User: A tyrosine sits on the strand where a minibinder meets its target, a PQQ-like domain protein from Leptospira.

Target: MVIHRYDSEGKQLWKKKLGSPNVEDMAISILKLSDGNLLLSGGISGPSSQAVWLLKFSPKGETIWETKQRLGGHNFMGPIIESPDQGFFGVLSDGEGPMIVVKFDSNGRKIWEKKHSQRLYMANKILKNDKGYVILSYTKKKPAQYIDALLIQMDWDGNVSKEALRKNFP

Starting binder: MEIDDTIQLYAKINGNVEEVVSIILEKLSEVPKDKGILVTIKFGKEIKVEIAQKIIKEVKKKTGRDIEWIFVSSKKPNEIFLTLLN

Predicted starting complex, target first:
């Protein structure tokens, strides 16, 4: 994988080769972090290994740290956001299984994961507010023809504190 | 109470410069002008500097905004991710 950085006028600032030669990149996303650095999140798939990939790098393209972790068998993170402690909070969602939330430290290492087995949700987006994380998701419930939009408020420890259900569209 | 939101937008495109610019402009119209923005574009192969520059210059010309740009080149062809950050 190669990353190219350009300024707003189109001047190439740097070019850097990242990742292992045998790694297939998956759905990649990049966050700008509160310390001015960047986080790359995604999946790494190869002939013999699959991992959730987190890479922190400087605005100049220098690698700060890199982690490759098997989290619930998924190849990549779903939505991920920076926590107030400069760690990260993300959701692993395959659309059919329970919602799994994961907390990482500021070095991208897993601190904990929590499985919400009674919540079969597809997480689309994570927001923050003064109480914790807000997860925008969809659920499939009985009767099976309905798909409901769901807002899930979690505290900073990943515990559900409130849910707001909106019934599906006619 | 405020919600701190990082906007990440995905678009599958054919890699045509005009189409890429059009999608970026549409998404930028949803973002307040006082917000910092990182646009990330993923190509299926190493992007030519000239193509990247065309995209950047057209967006600058039409919006006047200062935007951070990252282009990601991978082995898989023909997917473009646009990530807009507040």
């Amino acid at each position: 994988m190669v990353i190219h950085r350009y300024d707003s006028e189109g001047k190439q600032l740097w070019k850097k080769k990242l990742g292992s030669p045998n790694v297939e990149d998956m759905a990649i996303s990049i966050l700008k972090l509160s310390d001015g650095n960047l986080l790359l999140s995604g999946g790494i798939s190869g002939p013999s290994s699959q991992a959730v990939w987190l890479l922190k790098f400087s605005p100049k393209g220098e690698t700060i740290w890199e982690t490759k972790q098997r989290l619930g068998g998924h190849n990549f993170m779903g939505p991920i956001i920076e926590s107030p402690d400069q760690g990260f909070f993300g959701v692993l969602s395959d659309g059919e299984g329970p919602m799994i939330v994961v907390k990482f430290d500021s070095n991208g290492r897993k601190i904990w994961e929590k499985k919400h087995s009674q919540r079969l949700y597809m997480a689309n987006k994570i927001l923050k507010n003064d109480k914790g994380y807000v997860i925008l998701s969809y659920t499939k419930k009985k009767p099976a023809q309905y798909i409901d939009a769901l807002l899930i408020q979690m505290d900073w420890d990943g515990n559900v504190s409130k849910e707001a259900l909106r019934k599906n569209f006619p | 109470m405020e919600i701190d939101d990082t906007i990440q937008l995905y678009a599958k495109i054919n890699g045509n410069v005009e189409e890429v610019v059009s999608i970026i402009l549409e998404k930028l119209s949803e973002v307040p002008k006082d917000k910092g923005i990182l646009v990330t574009i993923k190509f299926g192969k190493e992007i030519k500097v000239e193509i990247a520059q065309k995209i950047i210059k057209e967006v600058k010309k039409k919006t006047g905004r200062d935007i951070e740009w990252i282009f990601v080149s991978s082995k898989k062809p023909n997917e473009i991710f646009l990530t807009l950050l507040n």

What surrounds that tyrosine?

Model: Target Tyr6 lies against binder Ala52 and Ile56 in helix 2, and Trp69 and Phe71 in strand 3, which pairs with the target's backbone. All structures and binding outcomes here are computed, not measured.

User: What do the binder mutations p.Ala52Trp and p.Ile56Ser do?

Model: Both original residues touch target Tyr6, and Ile56 also meets target Gly10. The variant is predicted to bind far worse. No reliable complex emerges; crowding or lost hydrophobic contact could be responsible.

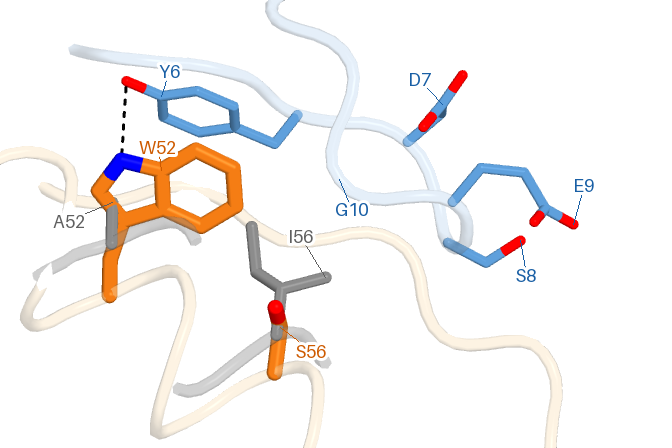
Mutations p.Ala52Trp and p.Ile56Ser, with old side chains gray, new ones orange and target Tyr6 through Gly10 blue. The close-ups each come from a single predicted structure, whose polar contacts are dashed; a bond that most other predictions lack is treated as absent in the text.

User: And p.Ile3His with p.Ala52Pro?

Model: Loop residue Ile3 touches target Leu127, and Ala52 target Tyr6. Predicted binding is about unchanged. Histidine grazes target Lys125 while proline keeps the tyrosine contact, suggesting a compact residue suffices there.

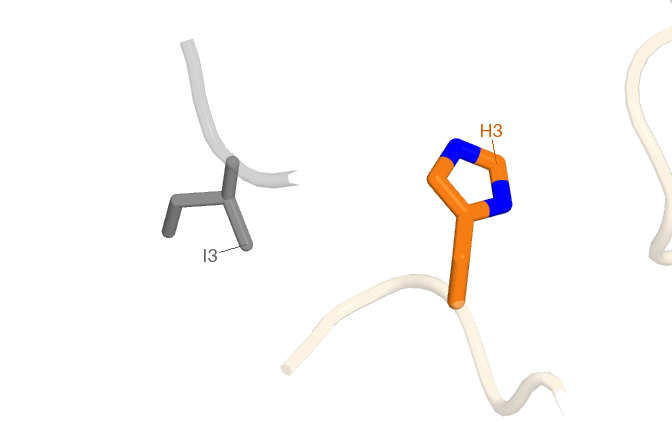
Mutation p.Ile3His, old binder overlaid on the new pose, with no target residue nearby.

User: What about p.Ile56Glu and p.Leu85Phe?

Model: Ile56 covers target Tyr6 and Gly10; Leu85, in strand 4, meets target Lys32. The pair is predicted to weaken binding greatly. Docking becomes uncertain, perhaps because burying glutamate is costly.

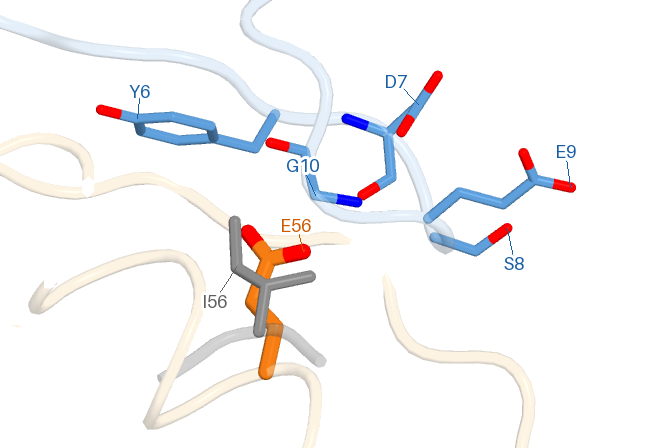
Mutation p.Ile56Glu beside target Tyr6 through Gly10.

User: How do p.Asp66Gln and p.Glu68Arg fare?

Model: Loop residue Asp66 lies near like-charged target Glu9; Glu68, in strand 3, forms salt bridges with target Arg5 and Lys32. This variant is predicted to bind far more weakly. It finds no dependable placement, possibly because those positive residues repel arginine.

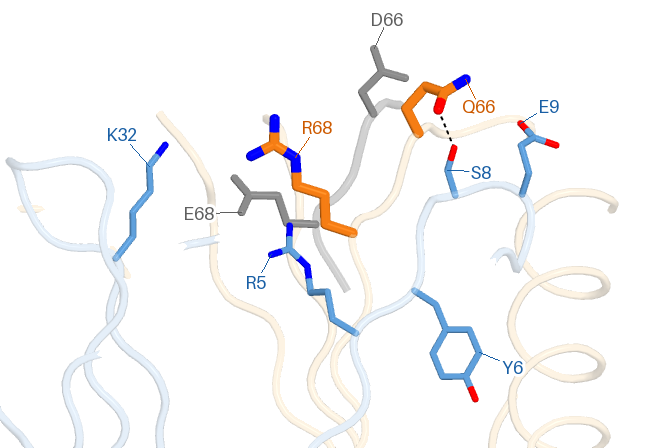
Mutations p.Asp66Gln and p.Glu68Arg near target Arg5, Glu9 and Lys32.

User: And p.Glu68His with p.Phe81Leu?

Model: Glu68 holds those salt bridges, while Phe81, in strand 4, grazes target Ile28. The variant is predicted to bind better and becomes the best design so far. Histidine hydrogen-bonds to target Arg5 and the Pro59 backbone; leucine makes no lasting contact. Either mutation could be responsible.

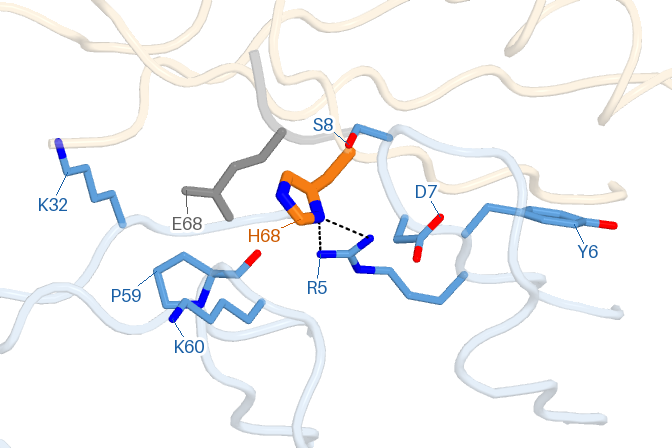
Mutation p.Glu68His among target Arg5, Pro59 and Lys60.

User: What of p.Lys42Val, p.Asp66Thr, p.Leu84Tyr and p.Leu85Arg?

Model: Lys42, in strand 2, brushes target Ile28. Asp66 and the Leu84 backbone hydrogen-bond to target Ser8 and Lys32 respectively; Leu85 touches target Leu38 and Pro59. Together the mutations are predicted to weaken binding sharply. The binder shifts and the replacements hardly reach the target, suggesting lost anchoring.

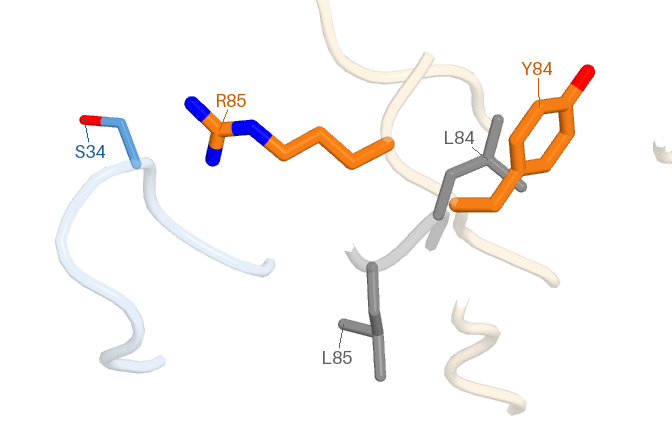
Mutations p.Leu84Tyr and p.Leu85Arg near target Ser34, old binder overlaid on the new pose.

User: And p.Asp5Glu, p.Val49Leu, p.Lys57Pro and p.His68Asn?

Model: Loop residue Asp5 pairs with target Lys32, Val49 and Lys57 skim target Tyr6 and Glu9, and His68 bonds to target Arg5 and Pro59. This variant is predicted to bind much worse. No convincing complex forms; proline may disrupt helix 2.

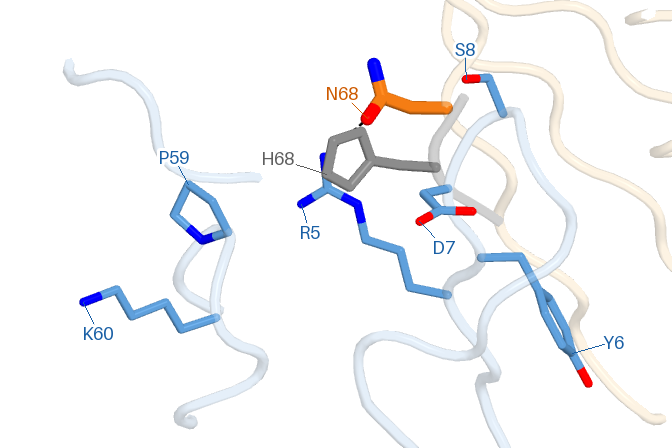
Mutation p.His68Asn near target Arg5 and Pro59.

User: What about p.Lys42Phe and p.Glu79His?

Model: Lys42 brushes target Ile28; Glu79, in strand 4, has no stable partner. The variant is predicted to bind more tightly, and both mutations carry forward. Phenylalanine covers target Ala27 through Ile30 and Leu40, while histidine touches target Ile28 and hydrogen-bonds to its backbone. Covering this largely hydrophobic patch probably helps.

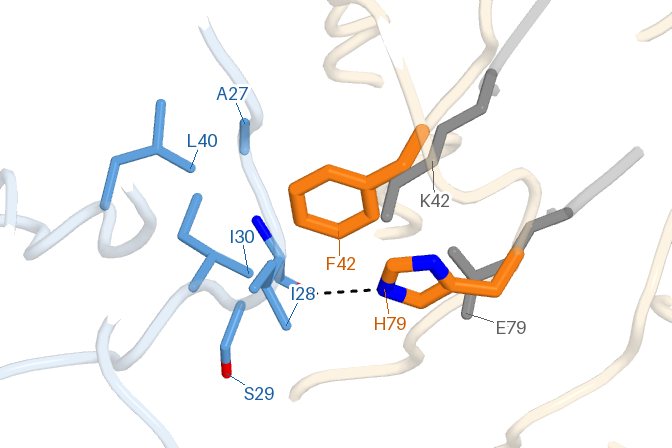
Mutations p.Lys42Phe and p.Glu79His against target Ala27 through Ile30 and Leu40.

User: And p.Asp4Lys, p.Ile67Leu, p.Ile70Asp and p.Pro77Trp?

Model: In the loops, Asp4 lacks a steady partner, Ile67 pairs backbones with target Ser8, and Pro77 touches target Ile28. Strand residue Ile70 meets target Arg5 and Phe57. The combination is predicted to bind far worse. Aspartate gains a salt bridge to target Arg5, which may not repay the lost hydrophobic contact and backbone bond.

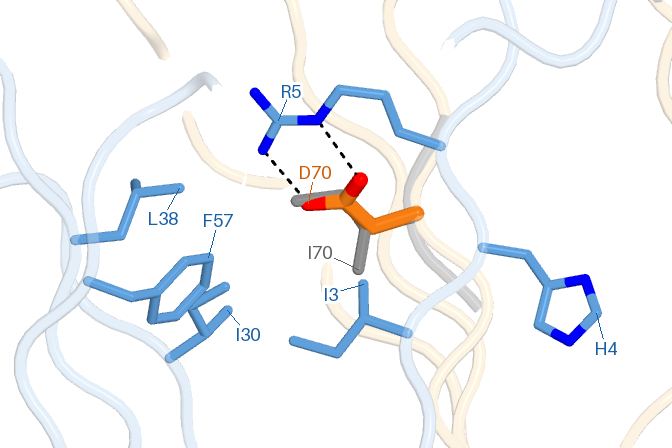
Mutation p.Ile70Asp near target Ile3, Arg5 and Phe57.

User: How about p.Phe42Leu and p.Pro77Glu?

Model: Phe42 spans the hydrophobic patch, where Pro77 meets target Ile28. These mutations are predicted to weaken binding greatly. Leucine reaches only target Ala27 and Ile28, and glutamate holds nothing steadily, so reduced coverage is the likely cause.

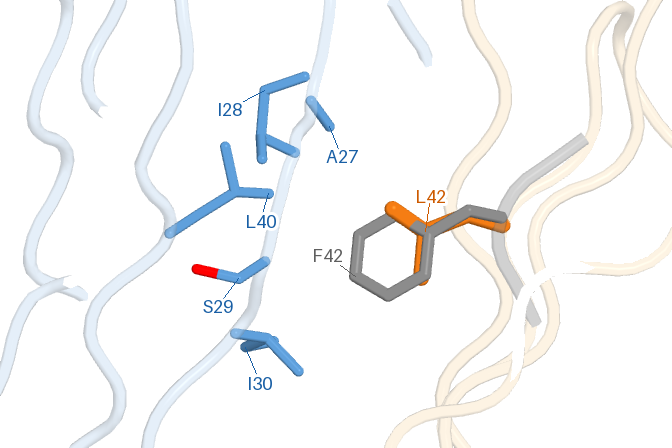
Mutation p.Phe42Leu beside target Ala27, Ile28 and Leu40.

User: And p.Phe71Leu with p.Ser74Tyr?

Model: Phe71 contacts target His4 and Tyr6; loop residue Ser74 touches target Met1 and Met26 and bonds to the Ala27 backbone. The variant is predicted to bind much more weakly. Leucine keeps its predecessor's contacts, but tyrosine only skims its neighbors, perhaps being too bulky.

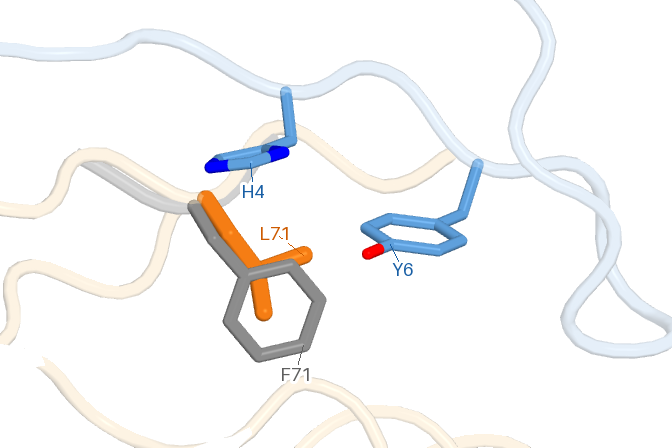
Mutation p.Phe71Leu beside target His4 and Tyr6.

User: What of p.Val49Ile, p.Lys57Glu, p.Asp66Ser and p.Ser73Gly?

Model: Val49 touches target Gln12, Lys57 and Asp66 lie near target Glu9, and Ser73 hydrogen-bonds to target Val2. This set is predicted to bind far worse. Isoleucine makes only glancing contacts, and binder Glu46 loses its salt bridge to target Lys15. Glycine keeps the backbone pairing but may loosen strand 3.

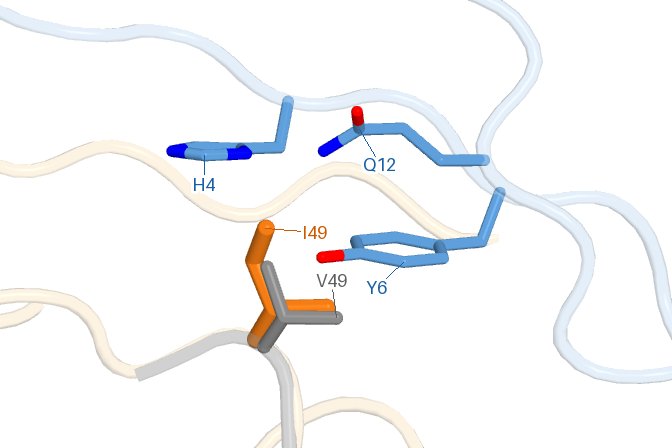
Mutation p.Val49Ile near target His4, Tyr6 and Gln12.

User: And p.Glu2Asp, p.Phe42Met, p.Arg65Tyr and p.Ile67Thr?

Model: Phe42 covers the patch; in the loops, Glu2 is unengaged, while Arg65 and Ile67 adjoin target Ser8. The variant is predicted to bind worse. Loop contacts at these positions change little, but methionine misses target Ile30 and Leu40, a plausible cause.

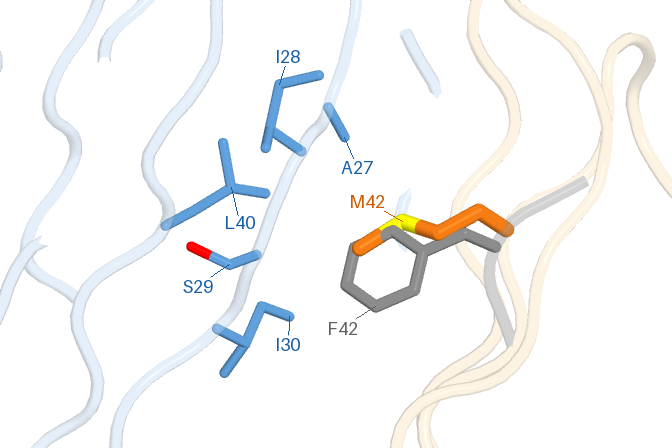
Mutation p.Phe42Met beside target Ala27 through Ile30 and Leu40.

User: What about p.Glu2Arg, p.Thr40Leu, p.Val72Phe and p.Leu81Val?

Model: Glu2 is unengaged. On the strands, Thr40 meets target Ile30, Val72 target Met1 and Leu40, and Leu81 target Ser29. The mutations are predicted to weaken binding sharply. Phe72 adds contacts, yet binder Val81 and Phe42 lose some, suggesting the new ring displaces its neighbors.

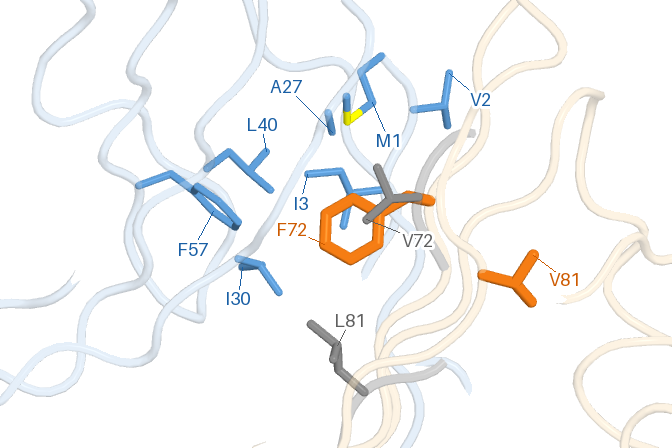
Mutations p.Val72Phe and p.Leu81Val near target Met1, Ile30 and Leu40.

User: And p.Leu38Lys, p.Lys76Arg, p.His79Phe and p.Leu85Ile?

Model: Binder Leu38, in strand 2, grazes target Ile30 and Leu38, and loop residue Lys76 target Met26 and Ala27. His79 bonds to target Ile28; Leu85 touches target Lys32. This variant is predicted to bind far more weakly. Arginine packs closer, apparently without offsetting histidine's lost hydrogen bond and isoleucine's looser contact.

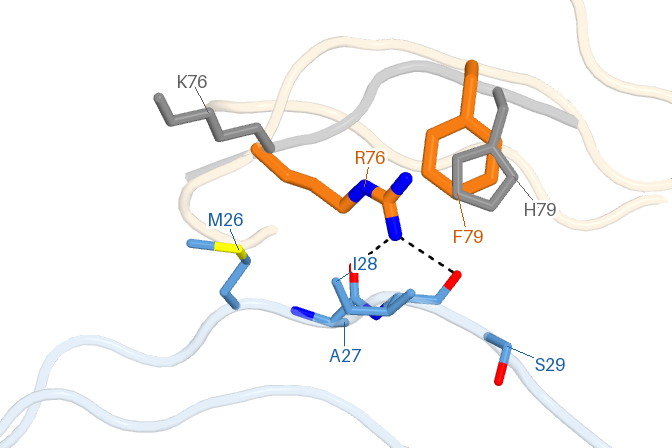
Mutations p.Lys76Arg and p.His79Phe beside target Met26 through Ser29.

User: How do p.Ala52Tyr and p.Asn86His fare?

Model: Ala52 rests on target Tyr6, and terminal Asn86 brushes target Lys32. The pair is predicted to weaken binding. Histidine has no lasting partner; tyrosine adds target His4, but other helix contacts disappear, possibly through crowding.

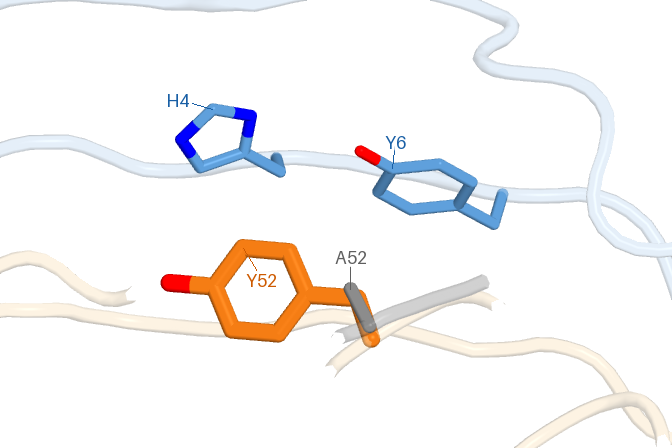
Mutation p.Ala52Tyr against target His4 and Tyr6.

User: And p.Glu2Gln, p.Trp69Leu, p.Ser73Val and p.Lys75Ile?

Model: Glu2 is unengaged; Trp69, Ser73 and loop residue Lys75 pair backbones with target Tyr6, Val2 and Asp25. The variant is predicted to bind much worse. Those pairings survive, but binder Ile56 leaves target Tyr6 and Gly10. Perhaps tryptophan supports that packing.

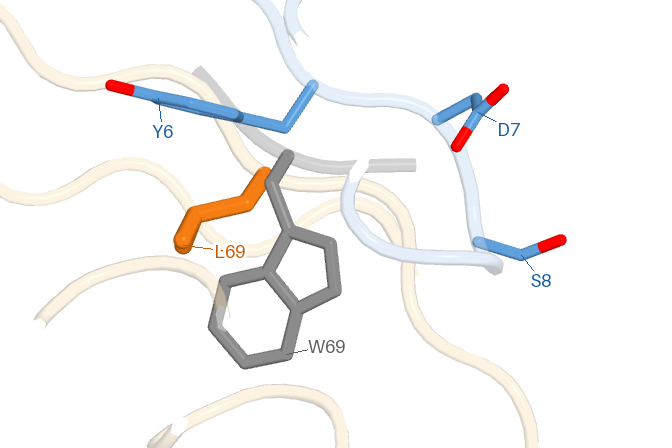
Mutation p.Trp69Leu beside target Tyr6 through Ser8.

User: What about p.Leu38Met, p.His68Glu, p.Ser73Ala and p.Leu81Ile?

Model: Binder Leu38 grazes target Ile30 and Leu38, His68 and Ser73 bond to target Arg5 and Val2, and Leu81 touches target Ser29. These mutations are predicted to strengthen binding and are kept. Methionine settles onto the residues leucine grazes, glutamate restores salt bridges with target Arg5 and Lys32, and alanine and isoleucine keep the same partners. Packing and charge pairing may both contribute.

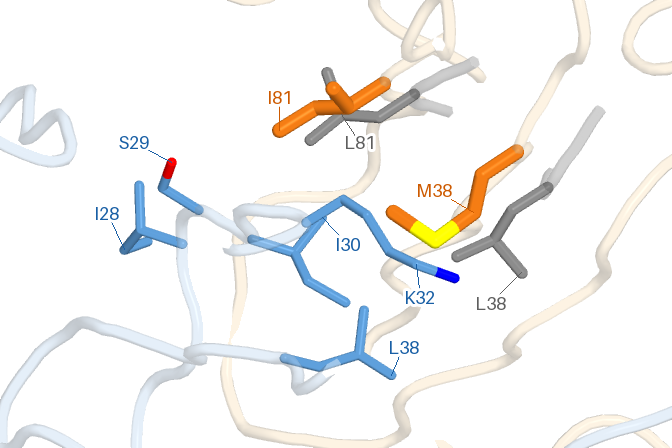
Mutations p.Leu38Met and p.Leu81Ile near target Ser29, Ile30 and Leu38.

User: Which design is best overall?

Model: That variant, which is predicted to bind far better than the start. It carries p.Leu38Met, p.Lys42Phe, p.Ser73Ala, p.Glu79His and p.Phe81Ile.

Final binder: MEIDDTIQLYAKINGNVEEVVSIILEKLSEVPKDKGIMVTIFFGKEIKVEIAQKIIKEVKKKTGRDIEWIFVASKKPNHIILTLLN

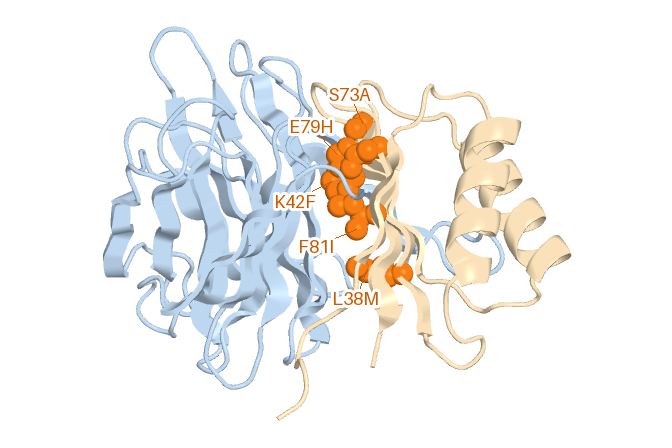
The final complex, target pale blue and binder pale orange, with changed side chains as orange spheres.

User: What does this target want from a binder?

Model: The predictions favor a strand paired with target Val2, His4 and Tyr6, with binder Trp69, Phe71, Ile56 and a compact residue 52 around the tyrosine. They favor covering the patch around target Ile28 and Ile30 with aromatic Phe42, hydrogen-bonding His79 and aliphatic residues at binder positions 38 and 81. Facing target Arg5, binder position 68 accepts glutamate or histidine.

They disfavor variants with bulky rings at binder positions 52, 72 or 74, polar residues at 56 or 70, arginine at 68, or smaller replacements for Phe42. Because every variant combines mutations, each preference remains an inference.